# What Sigma-70 Region 4 Asks of a Nanobody

The target is Sigma-70, region 4, from Leptospira.

Target sequence: MEDELREIISSLPEPEKSIILLKEINNYTLEKTSQALNISSRTVSRKLLKALDLLREELERKKVVL

Starting nanobody, numbered straight along the chain: QVQLQESGGGLVQAGGSLRLSCAASGSTSSVVLVGWYRQAPGKEREQVAGIHSDGTTNYADSVKGRFTISRDNDTVYLQMNSLKPEDTAVYYCAADTFSFSGSSGDNEYWGQGTQVTVSS

Backbone model:
């Protein structure tokens, strides 16, 4: 459900939360995300991978199937 | 939809201070990030500061220690201290929103800009 996903994403720390929202939900490029958050593209990529891992773990823990 | 209105620009001498305001209206609960950007004549627009919905902030290196971004309800401020002639630019606020069903590019909103001129 969108509500379950929204709540899990809302629990993520910044900047991981904003990285997911901008890059994955809003389809921003790495460069646009990097510029908006004032962090390097390399940092965006690393934190995105970490954020996706955390999201996957939490979805599995709550037995949410996307 | 989100509407943004900047204010507080003007002419100030080097070393002076200005406070910019960005008042947001409309569907503001979807706003994830508000940023201040600036564009000087002949230059590309650059991000100077941002504030997340949880209050976390970021700054460009060129303004760290001089500029402070803050938020009160739906108004975001940029306090600019120790201004330099190099800070002369049109300052824009921009809001990044989020929606699971939103179209790409429909999640970004911009104000009209406010001029800041710093004389030496």
């Amino acid at each position: 459900m969108e509500d379950e996903l929204r709540e899990i994403i809302s629990s993520l720390p910044e900047p991981e939360k904003s990285i997911i929202l901008l890059k994955e939900i809003n389809n921003y490029t790495l460069e646009k995300t990097s510029q908006a958050l004032n962090i390097s593209s390399r940092t965006v990529s690393r934190k995105l991978l970490k954020a996706l891992d955390l999201l996957r773990e939490e979805l599995e823990r709550k037995k949410v199937v996307l | 939809q989100v509407q943004l209105q900047e204010s507080g620009g003007g002419l100030v001498q080097a070393g002076g201070s200005l406070r910019l305001s960005c008042a947001a209206s409309g569907s503001t609960s979807s706003v994830v990030l508000v940023g201040w950007y600036r564009q000087a004549p002949g230059k590309e627009r650059e991000q100077v500061a941002g504030i997340h919905s949880d209050g976390t902030t970021n700054y460009a290196d060129s303004v760290k220690g001089r500029f402070t971004i803050s938020r009160d309800n739906d108004t975001v401020y940029l306090q600019m201290n120790s201004l330099k002639p190099e800070d002369t630019a049109v300052y824009y606020c921009a809001a990044d929103t989020f929606s699971f069903s939103g179209s790409s590019g429909d999640n970004e909103y911009w104000g009209q800009g406010t001029q800041v001129t710093v004389s030496s």

Every structure and every binding outcome here comes from computation; none has been measured.

## CDR1, CDR2 and CDR3 around the target's helices

The first design carries two substitutions, L33D in CDR1 and E108N in CDR3. Effect on target engagement: reduced relative to the running best, here the starting nanobody, by a large predicted margin. In the starting model, the binder's Leu33 rests against the target's Ala36 and Leu37, while its Glu108 forms a salt bridge with the target's Lys32. The new version yields no pose reliable enough to read contacts from. A likely reason is that Asp33 puts a charge against a greasy patch while Asn108 gives up the charge that pairs with Lys32. The two changes arrive together, so the blame can't be divided. The starting nanobody stays the running best.

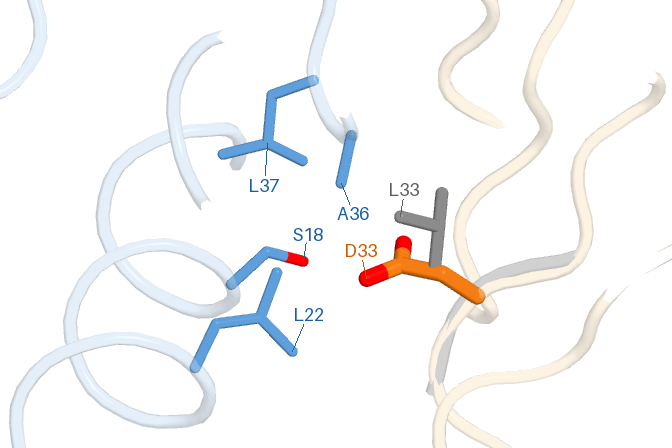
L33D laid onto the earlier design's pose, with the old side chain in gray, the new one in orange and the target's Ser18, Leu22, Ala36 and Leu37 in blue. Dashes in these pictures mark polar contacts in a single prediction; only those that persist from model to model count as bonds in the text.

The next design pairs T56Y in CDR2 with F98D in CDR3. The binder bearing them is predicted to underperform the running best, again by a lot. Thr56 has only a marginal contact with the target's Glu14, so there is little there to lose. Phe98 does more, lying against the target's Arg6 and Leu21. With both changes made, the model can't place the binder dependably. Swapping an aromatic side chain for a small acid probably removes the nonpolar contact with Leu21, though the bulkier Tyr56 may also contribute. The running best is unchanged.

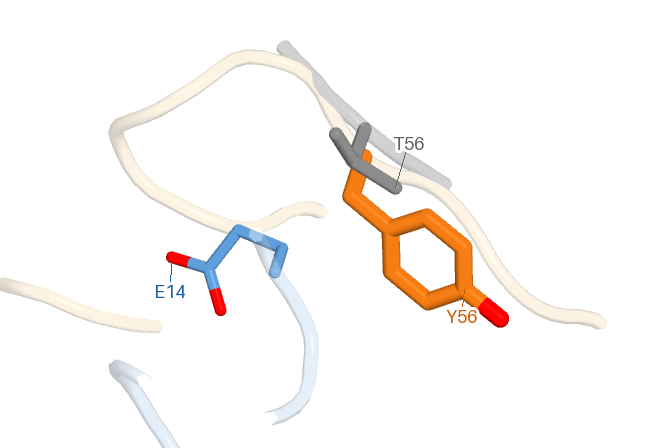
T56Y laid onto the earlier design's pose, with the target's Glu14.

Now V32I in CDR1 and D54T in CDR2. The call is worse, by a wide margin, as far as the model can tell. The binder's Val32 touches the target's Leu21, and its Asp54 lies against the target's Glu14, an uncomfortable meeting of two negative charges. On paper both substitutions look gentle: isoleucine is still greasy, and threonine takes away the repulsion. Yet the predicted complex loses its definition, and the starting contacts don't explain why. The lesson is a modest one: a like-charge pair is not automatically a spot to repair. We stay with the starting nanobody.

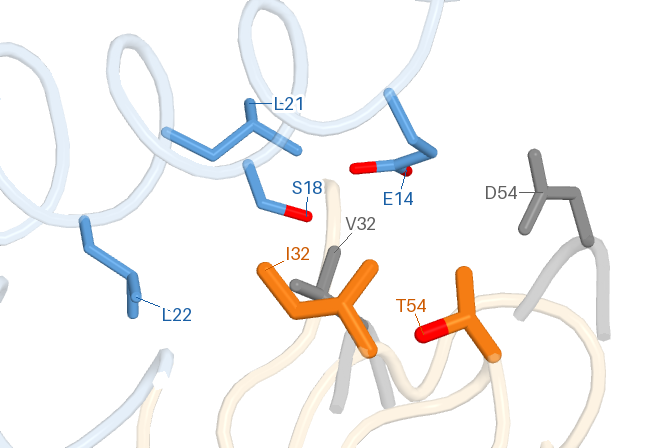
V32I and D54T, with the target's Glu14, Ser18, Leu21 and Leu22.

The next pair is N58Y in CDR2 and N107Q in CDR3. For binding to the target, the combination is predicted to be harmful, plainly so. Asn58 sits against the target's Leu37 and Asn38, and Asn107 sits against the target's Asn26. Both replacements are larger, and neither leads to a pose we can trust. Perhaps the added size is hard to fit where the compact asparagines already sit, but which position matters more stays open. The starting nanobody remains the one to beat.

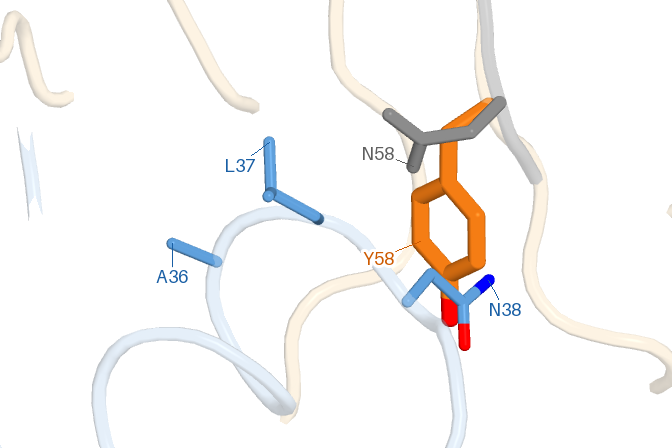
N58Y laid onto the earlier design's pose, with the target's Ala36, Leu37 and Asn38.

## Positions 96 and 100 in CDR3

Here the substitutions are S53T in CDR2 and F100M in CDR3. Once they are in the sequence, predicted affinity is lower, a clear step down. Ser53 only grazes the target's Lys17. Phe100 is a much busier residue, in contact with the target's Glu2, Leu5, Arg6 and Ile25. Methionine is still nonpolar but has no aromatic ring, and that may be what this site misses. The companion change at position 53 keeps this from being a clean test, and the new contacts can't be read with confidence. The running best holds.

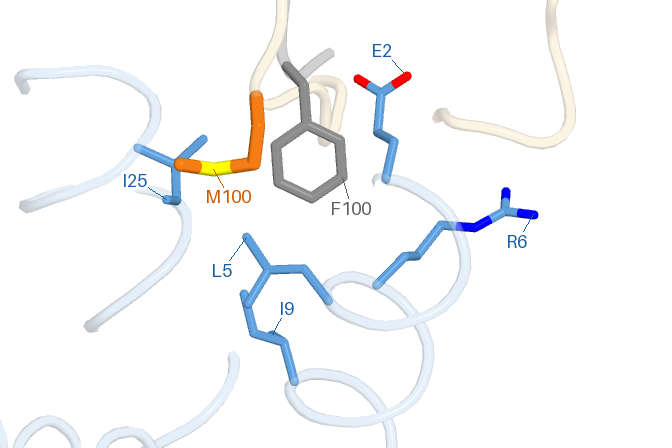
F100M, with the target's Glu2, Leu5, Arg6, Ile9 and Ile25.

Position 53 changes again, this time as S53N, together with D96G in CDR3. Against the running best, this design likely loses on binding, and heavily. The binder's Asp96 touches the target's Leu22 and Tyr28 and also hydrogen-bonds to Tyr28. Glycine has no side chain with which to do either, which is the simplest explanation on offer, and the model no longer finds a firm pose. Since Ser53 starts with so slight a contact, position 96 draws more suspicion, but suspicion is all it is. The starting nanobody is kept.

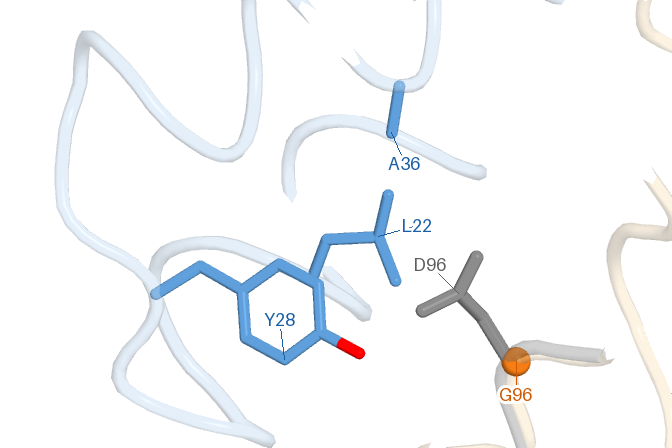
D96G laid onto the earlier design's pose, with the target's Leu22, Tyr28 and Ala36.

The same two CDR3 positions now change together, as D96H and F100W. Effect on target engagement: improved relative to the running best, by prediction. His96 keeps the hydrogen bond to the target's Tyr28 and lies against Tyr28 and Ala36. Trp100 holds on to Arg6 and Ile25 and reaches Ile9, though it gives up Glu2 and Leu5. A large aromatic ring plausibly suits this mostly greasy surface. Around them, the binder's Gln47 gains a contact with Asn38, while Asn58 loses its own contact there and Phe98 lets go of Arg6. The pair shares the credit. This design becomes the running best.

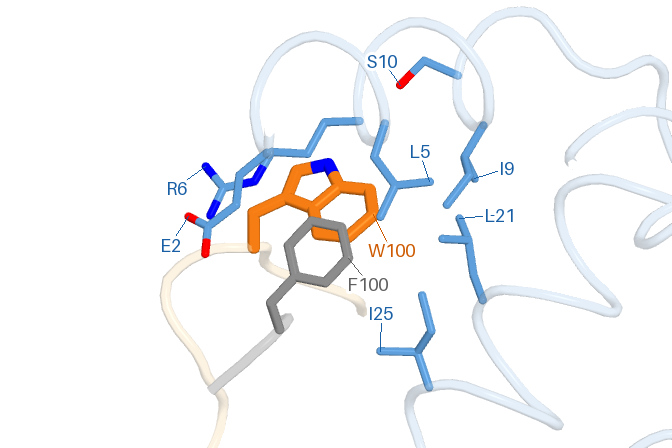
F100W, with the target's Glu2, Leu5, Arg6, Ile9, Ser10, Leu21 and Ile25.

## Position 98, the Glu14 side and the Asn26 side

On that new background come Y59R in CDR2 and F98V in CDR3. The binder bearing them is predicted to outperform the running best. Position 59 hydrogen-bonds to the target's Asn38 through its backbone, and it still does so as arginine; no new side-chain contact appears. Phe98 touches the target's Leu21 and Ile25, and Val98 keeps only Leu21. So the gain comes with fewer contacts at 98, and Gln47 loses its contact with Asn38 as well. The contacts don't explain the improvement, but they do suggest that a smaller nonpolar side chain is tolerated at 98. Both substitutions carry forward.

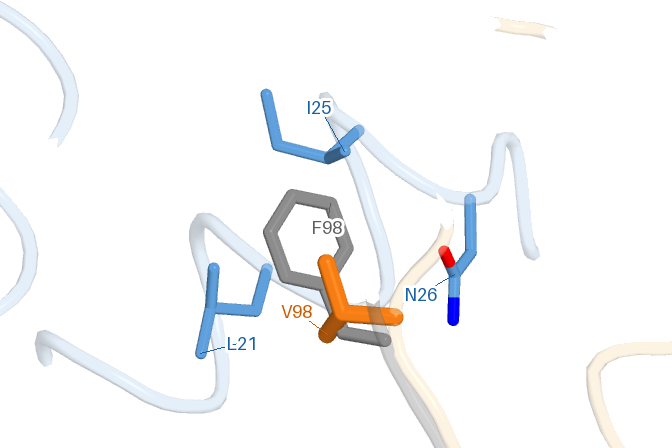
F98V, with the target's Leu21, Ile25 and Asn26.

Next, D54N in CDR2 joins S99V in CDR3. The call is worse, and the predicted drop is large. Asn54 removes the negative charge facing the target's Glu14 and leaves only a faint contact. Ser99 barely meets the target's Ile25 and Asn26, and Val99 does no more. Elsewhere the binder's Tyr37 gains a hydrogen bond to the backbone of Ala36, while His96 loses its packing against Tyr28. That last loss may hurt, but the contacts as a whole hardly account for so big a fall. The running best stays put.

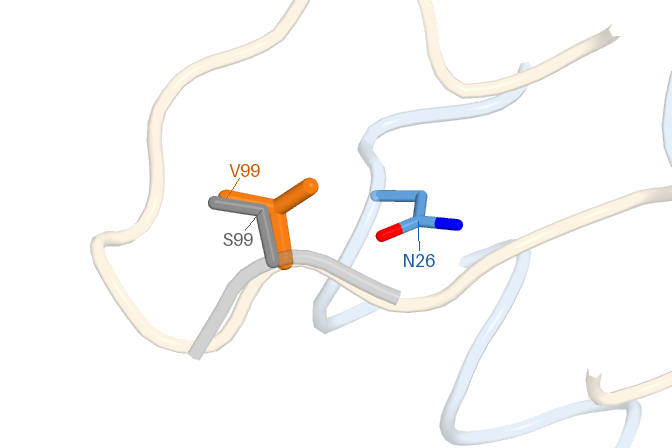
S99V, with the target's Asn26.

D54N returns, now with N107S in CDR3. For binding to the target, this pair is predicted to be very harmful. Asn54 again makes only a weak contact with Glu14. At 107, serine keeps the backbone hydrogen bond to the target's Tyr28 but loses the packing against Asn26, perhaps simply because it is smaller. Other contacts appear, including Val32 against the target's Ser18, and they don't rescue the prediction. A longer list of contacts is not the same as a better binder. Nothing is carried forward.

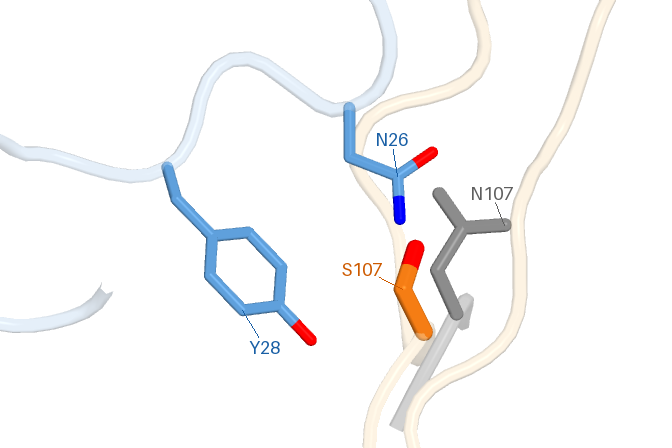
N107S, with the target's Asn26 and Tyr28.

D54N comes back once more, beside V31I in CDR1. Once these are in the sequence, predicted affinity is much lower. Position 31 has no steady contact with the target, either as valine or as isoleucine. Asn54 actually lies against Glu14 this time, with the like charge gone, and still the design falls. D54N is now common to three poor designs with three different partners, which makes it the leading suspect, although no trial has tested it alone. The contacts don't reveal what Asp54 contributes. The running best is kept.

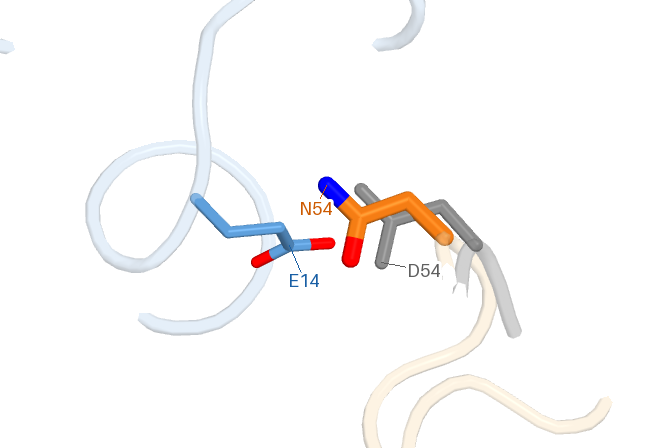
D54N, with the target's Glu14.

In CDR3, W100D is now combined with N107S. Against the running best, this design likely loses on binding, by a wide margin. Trp100 lies across the target's Arg6, Ile9, Leu21 and Ile25, three of them greasy. Aspartate is small and charged, a poor match for that surface, and this probably matters a good deal. Ser107 may add to the damage by giving up bulk beside Asn26. The model offers no dependable pose in which to check either idea. Tryptophan stays.

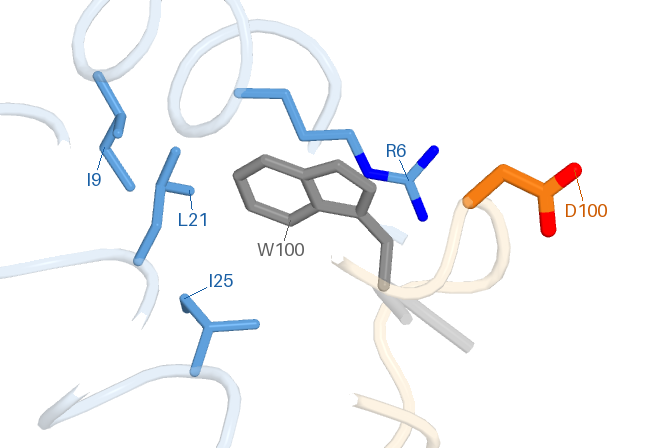
W100D laid onto the earlier design's pose, with the target's Arg6, Ile9, Leu21 and Ile25.

V31I and S99V, each seen before with D54N, now appear together. Effect on target engagement: comparable to the running best, as predicted. Position 31 still has no steady contact, and Val99 loses even the faint touch that Ser99 had with Ile25 and Asn26. Little was at stake at either site, which fits the flat result. It also helps us look back: without D54N, these two substitutions bring no predicted collapse, so the case against D54N grows stronger. The running best is left as it was.

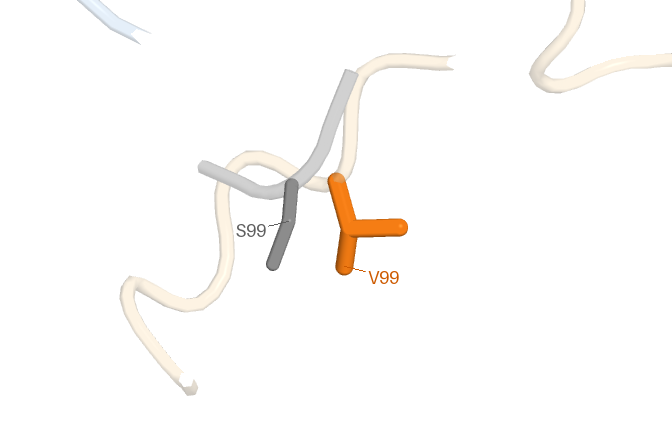
S99V, with no target residue close enough to be drawn.

## CDR3 beside Asn26, and its neighbors

The next design has a single substitution, T97P in CDR3. The binder bearing it is predicted to outperform the running best, and this time one residue takes the credit. Position 97 hydrogen-bonds to the target's Asn26 through its backbone, before and after. What changes is nearby: the backbones of the binder's Ser99 and Gly105 gain hydrogen bonds to Asn26, and that of Ser103 gains one to Asn27. Proline restricts the backbone, so it may help hold the loop in a shape that favors these bonds. T97P joins the running best.

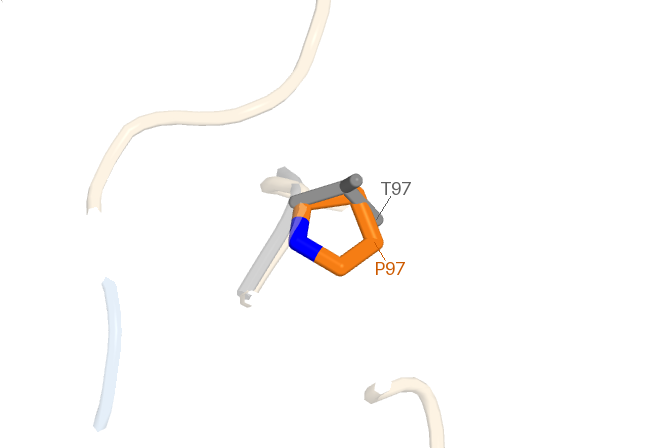
T97P, with no target residue close enough to be drawn.

L33R in CDR1 now meets S103Q in CDR3. The call is worse, by a large predicted margin. Leu33 rests against the target's Ala36. Ser103 hydrogen-bonds to the backbone of Asn26 with its side chain, packs against that same residue, and reaches Asn27 through its own backbone. Arginine brings a charge to a nonpolar contact, much as aspartate did at 33, and glutamine is bulkier than serine. Either could be the problem, and no trustworthy pose emerges to settle it. The running best stands.

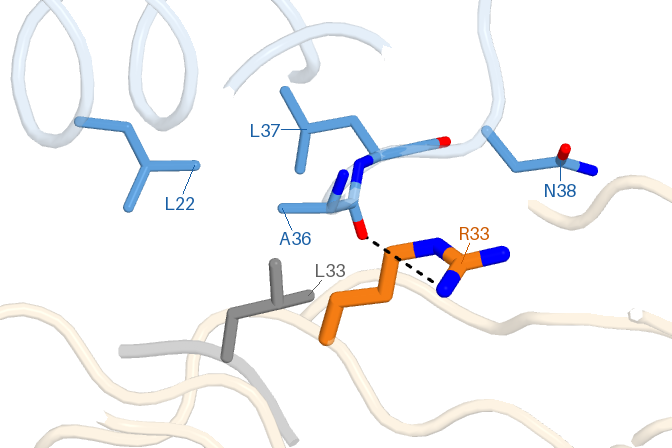
L33R, with the target's Leu22, Ala36, Leu37 and Asn38.

H96E and E108V, both in CDR3, make up the next design. For binding to the target, they are predicted to be strongly harmful. His96 packs against and hydrogen-bonds to the target's Tyr28, and Glu108 is in a salt bridge with Lys32. Valine can't carry that charge, a likely part of the loss. Glutamate at 96 is harder to judge: the starting nanobody had an acid there too, so negative charge alone is not a sufficient explanation. Without a firm pose, we leave it there, and the running best is unchanged.

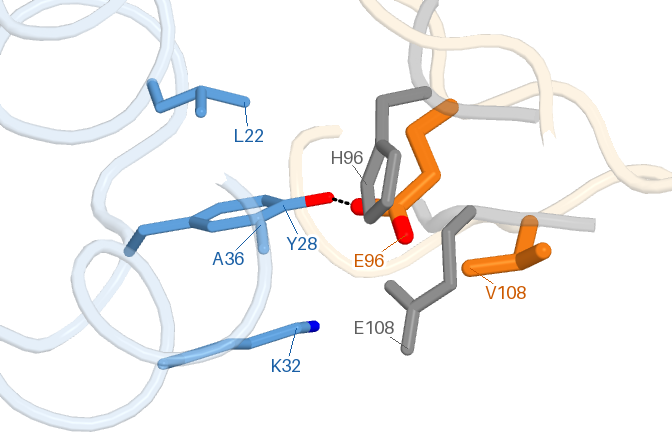
H96E and E108V, with the target's Leu22, Tyr28, Lys32 and Ala36.

## The whole interface

The overall best is therefore the design with D96H, F100W, Y59R, F98V and T97P, predicted to bind far better than the starting nanobody.

Best design: QVQLQESGGGLVQAGGSLRLSCAASGSTSSVVLVGWYRQAPGKEREQVAGIHSDGTTNRADSVKGRFTISRDNDTVYLQMNSLKPEDTAVYYCAAHPVSWSGSSGDNEYWGQGTQVTVSS

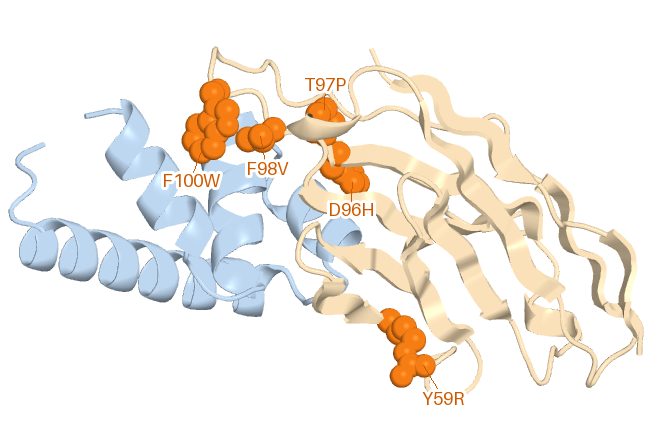
The whole complex, with the target in pale blue, the binder in pale orange and the side chains that differ from the start as orange spheres.

So what does this target want from a binder? The predictions favor a large aromatic side chain at 100, against Arg6, Ile9, Leu21 and Ile25: tryptophan sits in the best design, while methionine and aspartate appear in poorer ones. They favor a nonpolar residue at 98, where valine serves and aspartate does not, and leucine at 33, where either charge accompanies a large loss. At 96, histidine beside Tyr28 looks good, and glycine and glutamate look poor.

Glu108 is worth keeping opposite Lys32, since both uncharged replacements come with heavy losses. Beside Asn26, the predictions favor proline at 97, the one substitution tested alone, and advise caution in altering Ser103 or Asn107. Asp54 should stay despite facing Glu14, for reasons the contacts don't show. Positions 31 and 99 seem free to vary, at least as tried. Most of these lessons come from paired substitutions, so they are best held as strong hints, waiting for single changes and for an experiment.